Target, a bacterial BolA family transcriptional regulator: MELRERIENRLRDKLAAERVEIVDESHLHVGHEGARGGGGHLRAVIVSDRFAGQSAVERQRMVYGVLADEMKAEIHALSMQTLTPDEWNQQD

Starting nanobody, numbered sequentially along the chain: EVQLVESGGGVVQPGGSLRLSCVASRITVSESIMAWYRQTPGNQRDWLATIVTDTQLIYADSVKGRFTVSRDNAKNTVYLQMNSLRPEDTALYYCRDMVNQYWGQGTLVTVSS

Computed backbone of the complex, before any changes:
């Protein structure tokens, strides 16, 4: 199973995330000619009711907790936006 | 705006040690997630370590066992203790506030025999 798919499944399962969007940003780094491990630079948008009442740092800590194994081995960089469904809908 | 100022870089022999500091202003490091990266010329910044909480510290495989991230909340400072340094550790080292997406200016570490 692909890394992005595993991350997505973990977030849906463990955080009841209703939306998970993951983009591999490794190829967006100009001048990266000696890349050794592609796919480790990820950007995520995660929408979950479980973020309600949590600060930005608390939300991101929840994600790091769920992905602890993947962060140790396969994720080189993770940028994230963590939203409730209400917050996601208000962006429009 | 948020400022992150790294220091402690320098020239060191292989096998040596250095401790880098990252002093933050306009944020509280204990209320954020702080990370260290490094960059060699012509390459993207490589992630090294993240301090998520005092008890959740995450390291890249390339530095596990040699580097330790820590923080001193009273000084609003994050540290990177680097031991057993090798020439391939030569790079510009940055700290980053992962929650607010700010970078420091970098501090240069040169490991040469």
């Amino acid at each position: 199973m692909e890394l992005r798919e595993r991350i997505e499944n973990r977030l849906r399962d463990k955080l009841a995330a209703e939306r998970v969007e993951i983009v591999d940003e490794s190829h967006l780094h100009v001048g990266h000619e000696g890349a050794r491990g592609g796919g480790g630079h990820l950007r995520a948008v995660i929408v979950s009711d479980r973020f309600a009442g949590q600060s930005a740092v608390e939300r991101q800590r929840m994600v790091y907790g769920v992905l602890a194994d993947e962060m140790k081995a396969e994720i080189h960089a993770l940028s994230m936006q963590t939203l409730t469904p209400d917050e996601w809908n208000q962006q429009d | 705006e948020v400022q992150l100022v790294e220091s402690g870089g320098g020239v060191v022999q292989p096998g040596g040690s250095l401790r880098l500091s990252c002093v933050a202003s306009r944020i509280t490091v204990s209320e954020s997630i702080m990370a260290w990266y490094r960059q060699t010329p012509g390459n993207q910044r490589d992630w090294l370590a993240t301090i998520v909480t005092d008890t959740q510290l995450i390291y890249a495989d390339s530095v596990k066992g040699r580097f330790t991230v820590s923080r001193d909340n009273a000084k609003n400072t994050v540290y990177l203790q680097m031991n057993s340094l090798r020439p391939e550790d030569t790079a510009l080292y940055y700290c980053r506030d992962m929650v607010n997406q700010y970078w420091g200016q970098g501090t240069l570490v040169t490991v040469s025999s």

All structures here are predicted, and every change in binding is a computational model's assessment of those structures rather than a measurement.

The first variant carries T53Y in CDR2, where the starting threonine rests against R61 on a target helix. It ranks far lower than the starting design, which remains the parent. The model cannot place the variant on the target with confidence, so the tyrosine has no contacts to interpret. Its ring may be too large for the space beside R61.

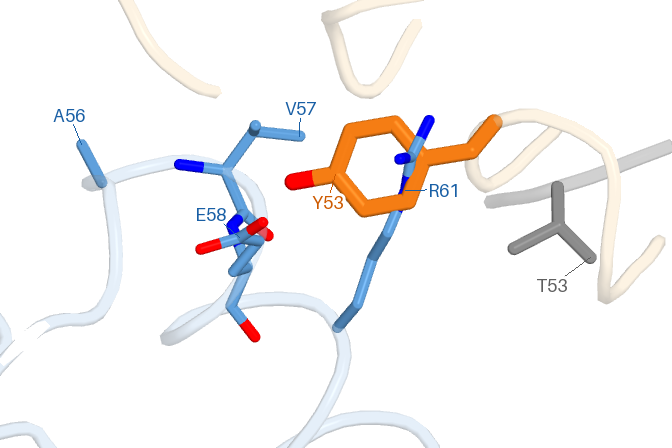
T53Y overlaid on the parent's pose, with the old side chain in gray, the new one in orange and target residues A56, V57, E58 and R61 in blue. Only one of the repeated predictions is pictured each time, with dashes for its possible hydrogen bonds; the description keeps to bonds found in a majority of the models.

T53V replaces the same threonine next to target R61, exchanging its hydroxyl for a methyl group. The result is a large predicted loss, again without a reliable binding pose. Because valine and threonine are nearly the same size, bulk alone is an unlikely explanation, and the position may need a polar group beside the charged arginine.

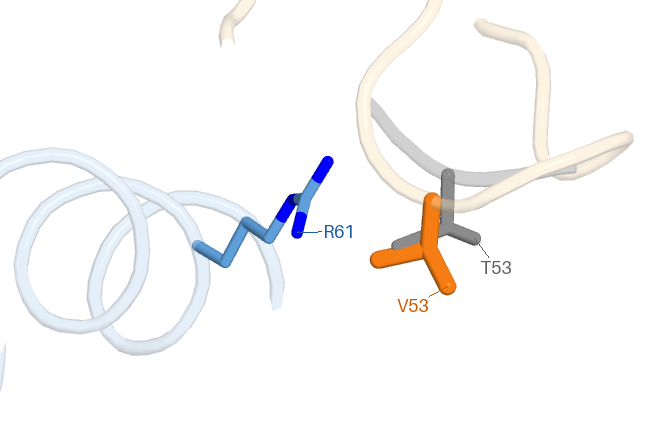
T53V overlaid on the parent's pose, beside target R61.

In CDR3, M98Y alters a methionine that only grazes target Q60, Y64 and L78. This variant ranks far below the parent. No dependable complex is predicted, possibly because a rigid aromatic ring cannot fit where the flexible methionine lies.

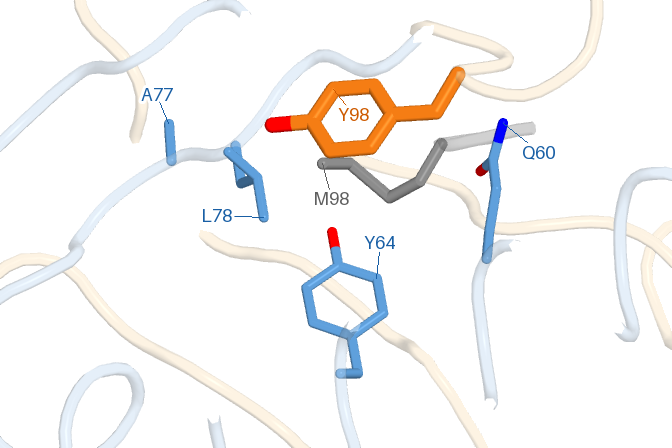
M98Y with target Q60, Y64, A77 and L78.

M98E puts an acidic side chain in place of that methionine, at the edge of target Q60, Y64 and L78. It ranks higher and becomes the parent. The glutamate touches the same residues just as lightly, but contacts shift elsewhere. Binder Y37 now meets target A77, and binder Q44 contacts target S26 and hydrogen-bonds to the backbone of E25. Binder S30, W47 and Q56 lose interactions with target R61, H76 and Y64, respectively. A negative charge may suit this site, with its several basic residues, and favor a different seating of the nanobody.

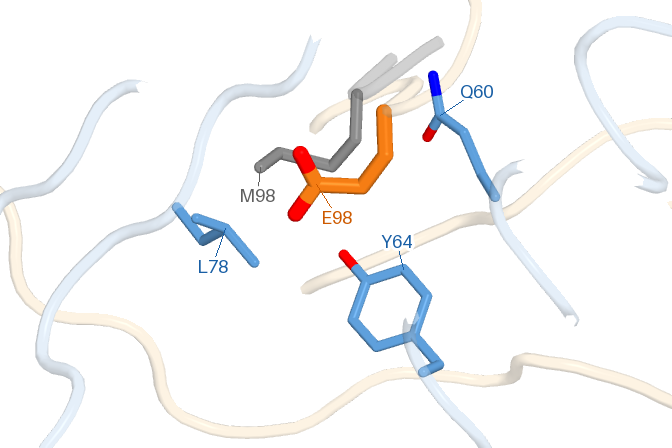
M98E with target Q60, Y64 and L78.

T53S removes a methyl group from the threonine lying against target R61. The model predicts a gain, and the edit is carried forward. Serine keeps the contact with R61, so the contacts alone do not explain the improvement. Taken with the tyrosine and valine variants, it suggests that this position prefers a hydroxyl on as small a side chain as possible.

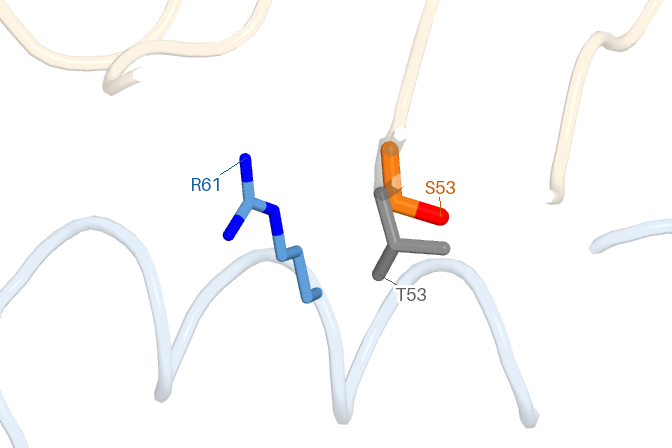
T53S beside target R61.

Farther along CDR2, I58L changes an isoleucine that sits against target Y64 and M71. The variant ranks above the parent and replaces it. Leucine retains both contacts and adds target A68, while binder Q44 loses its contact with target S26. Moving the branch point one carbon outward probably lets the side chain cover this hydrophobic patch more fully.

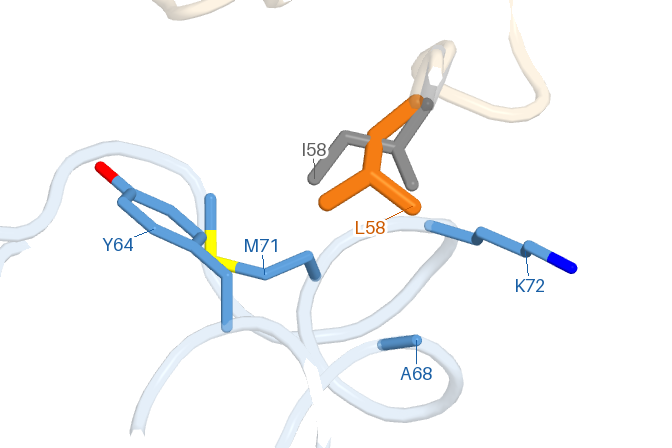
I58L with target Y64, A68, M71 and K72.

The CDR1 edit E31I replaces a glutamate that makes only glancing contact with target V57. A large predicted loss follows, and the model finds no convincing pose. So slight a contact does not account for the effect. The glutamate may contribute through longer-range attraction to the basic site, or isoleucine may disturb the loop.

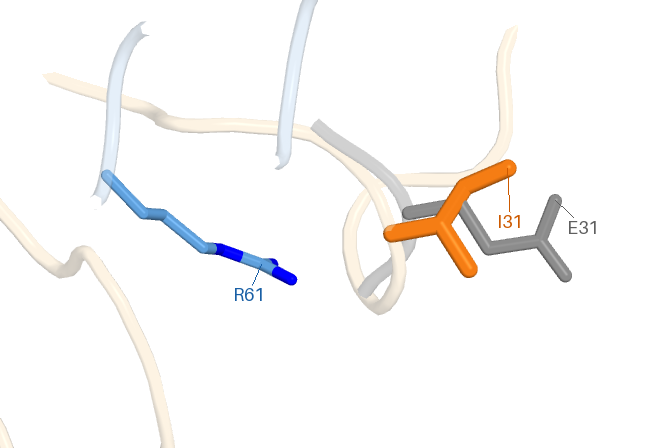
E31I overlaid on the parent's pose, near target R61.

V99W enlarges the CDR3 valine that nestles against target A56 and V57. It ranks far lower, so valine stays. With no trustworthy pose the cause is uncertain, but the indole ring is plausibly too big to sit against this end of the target helix without displacing the loop.

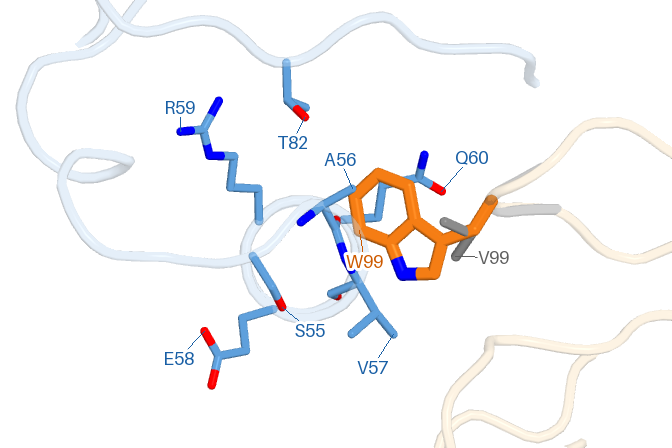
V99W overlaid on the parent's pose, with target S55 through Q60 and T82.

E98M restores the original methionine in place of the glutamate that skims target Q60, Y64 and L78. The predicted loss is large. Methionine lightly touches only Q60 and L78, and much of the earlier rearrangement reverses. Binder W47 and Q56 regain target H76 and Y64, while binder Y37 loses target A77 and binder Q44 loses target E25 and H41. Binder R71 also comes close to the like-charged target R61. This supports the idea that E98 matters through the overall seating of the binder.

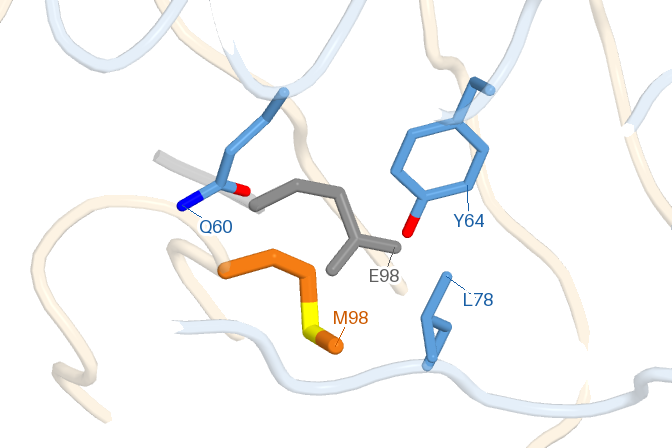
E98M with target Q60, Y64 and L78.

V99L adds one carbon to the side chain in contact with target A56 and V57. The ranking is essentially unchanged, and the parent keeps valine. Leucine holds both contacts and reaches target Q60. Binder W47 gains contact with target H76, and binder D46 switches its hydrogen bond from target H41 to H76. The position seems to tolerate a somewhat longer aliphatic group, although the extra contacts bring no predicted benefit.

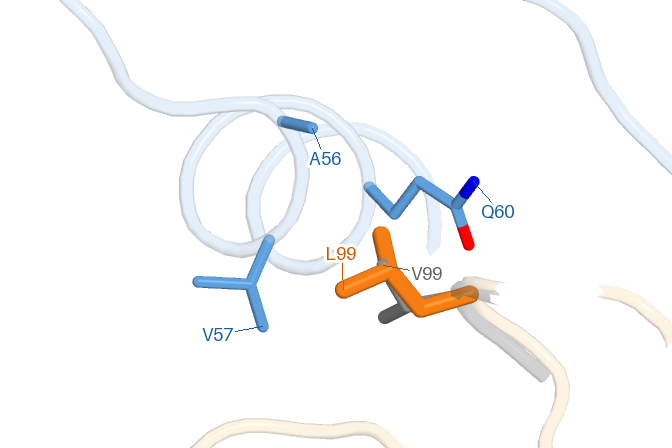
V99L with target A56, V57 and Q60.

S32F introduces an aromatic ring in CDR1, where the parent's serine just brushes target V57 and R61. This variant ranks about level with the parent and is not retained. Phenylalanine engages those residues no more closely, though binder Q44 recovers its contact with target S26. The side chain probably lies at the rim of the interface, where there is room for bulk but little surface to cover.

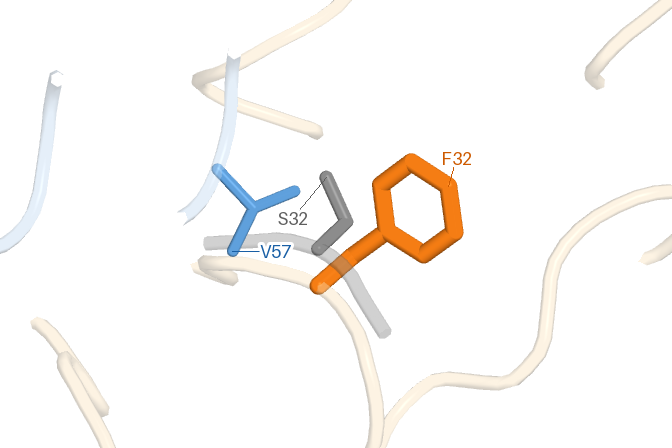
S32F near target V57.

S53R exchanges the serine against target R61 for an arginine. It ranks far below the parent, and its placement on the target is unreliable. A long, positive side chain would be expected both to crowd and to repel R61, consistent with a preference for a small polar residue here.

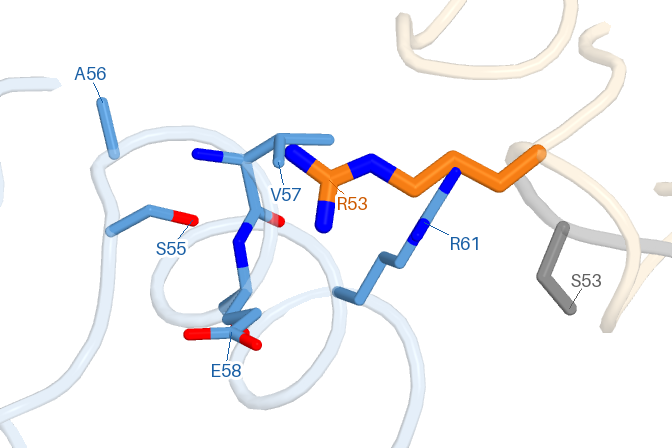
S53R overlaid on the parent's pose, with target S55, A56, V57, E58 and R61.

In CDR3, Q101E converts a glutamine in marginal contact with target S79 and M80 to its acidic counterpart. The edit gives a predicted gain and joins the parent. Glutamate keeps those light contacts and comes just within reach of target R43. In addition, binder R96 hydrogen-bonds to the backbone of target L78, and binder V99 extends its packing to target Q60. Attraction to R43 may help settle CDR3 against the target's strands, with almost no change in side-chain shape.

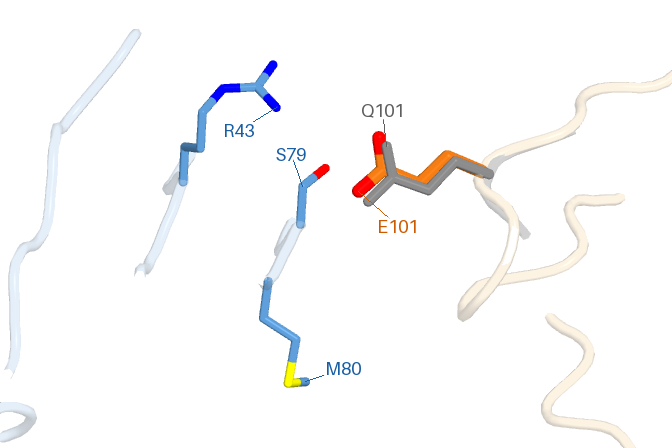
Q101E with target R43, S79 and M80.

E98S substitutes a short, neutral side chain for the glutamate bordering target Q60, Y64 and L78. The model predicts a large loss. Serine remains in faint contact with Q60 and Y64 only. Binder Q44 loses target E25 and H41, and binder R45 loses its backbone hydrogen bond to H41. Target R61 regains a hydrogen bond with the backbone of binder S30, but again lies near binder R71. Polarity alone thus appears insufficient at position 98, where glutamate's charge, perhaps together with its length, seems to count.

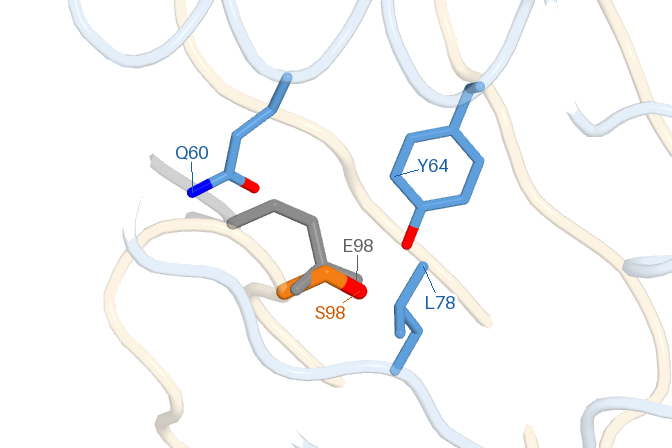
E98S with target Q60, Y64 and L78.

S32K places a lysine where the parent's serine has only a slight contact with target R61. The variant ranks lower, and serine is kept. Lysine's contact with R61 is equally slight. Since phenylalanine is tolerated here, the likelier cause is the added positive charge near the target arginine rather than size.

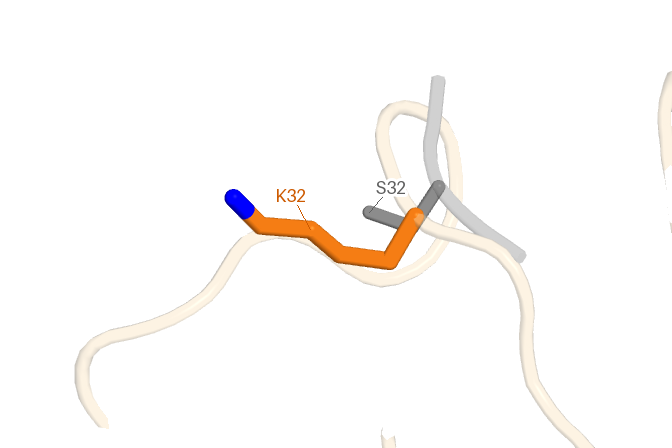
Close-up of S32K in the binder.

Y59L replaces a CDR2 tyrosine that lightly touches target K72. It ranks higher and is carried forward. Leucine remains at the fringe of K72, but binder K64 is no longer close to that target lysine, and binder R96 loses its hydrogen bond to the backbone of target L78. Relief of repulsion between the two lysines may outweigh the lost bond, which would make the benefit indirect.

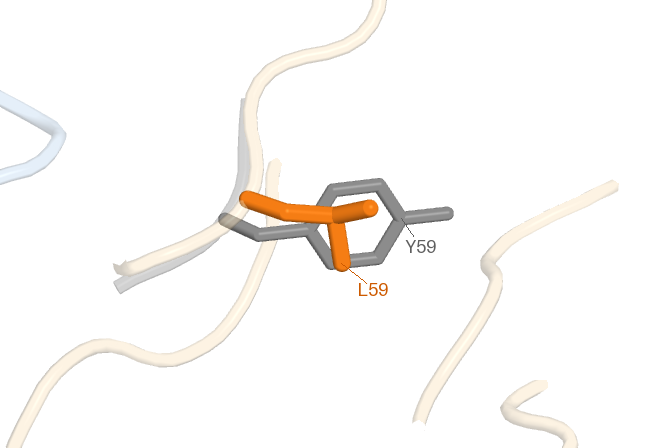
Close-up of Y59L in the binder.

The best design overall combines T53S, I58L, Y59L, M98E and Q101E. It ranks far higher than the starting nanobody, and its interface is predicted with confidence.

Final sequence: EVQLVESGGGVVQPGGSLRLSCVASRITVSESIMAWYRQTPGNQRDWLATIVSDTQLLLADSVKGRFTVSRDNAKNTVYLQMNSLRPEDTALYYCRDEVNEYWGQGTLVTVSS

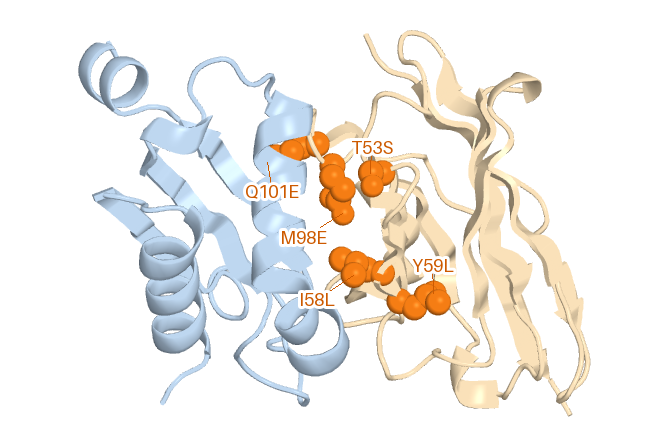
The final complex, with the target in pale blue, the binder in pale orange and the side chains that differ from the start as orange spheres.

The predictions favor a binder that covers the target's helical face from A56 to M71 with moderately sized aliphatic side chains. Binder I33 lies against target V57, Q60, R61 and Y64, and binder V52 against R61 and Y64. Binder L58 covers target Y64, A68 and M71, while binder V99 covers target A56, V57 and Q60. Target R61 is central, forming hydrogen bonds with the backbones of binder S32 and V52 and contacting binder position 53, where serine is the best residue tested.

The modelled interface also extends across the nanobody's framework. Binder Y37 meets target A77, binder Q44 and R45 together engage target E25, H29 and H41, and binder W47 and D61 together contact target M71, K72, A73 and H76. These framework positions are not edited, so their side-chain preferences are untested. In CDR3, the predictions favor glutamate at two positions. Binder E101 forms a salt bridge with target R43 in the final complex, alongside a hydrogen bond from binder R96 to target S79, and binder E98 is strongly preferred despite little direct contact. At binder position 59, leucine is preferred to tyrosine.

The changes to avoid in the binder, according to the model, are large rings at 53, 98 and 99, valine at 53, positive charge near target R61 at 32 or 53, isoleucine in place of E31, and a neutral residue in place of E98.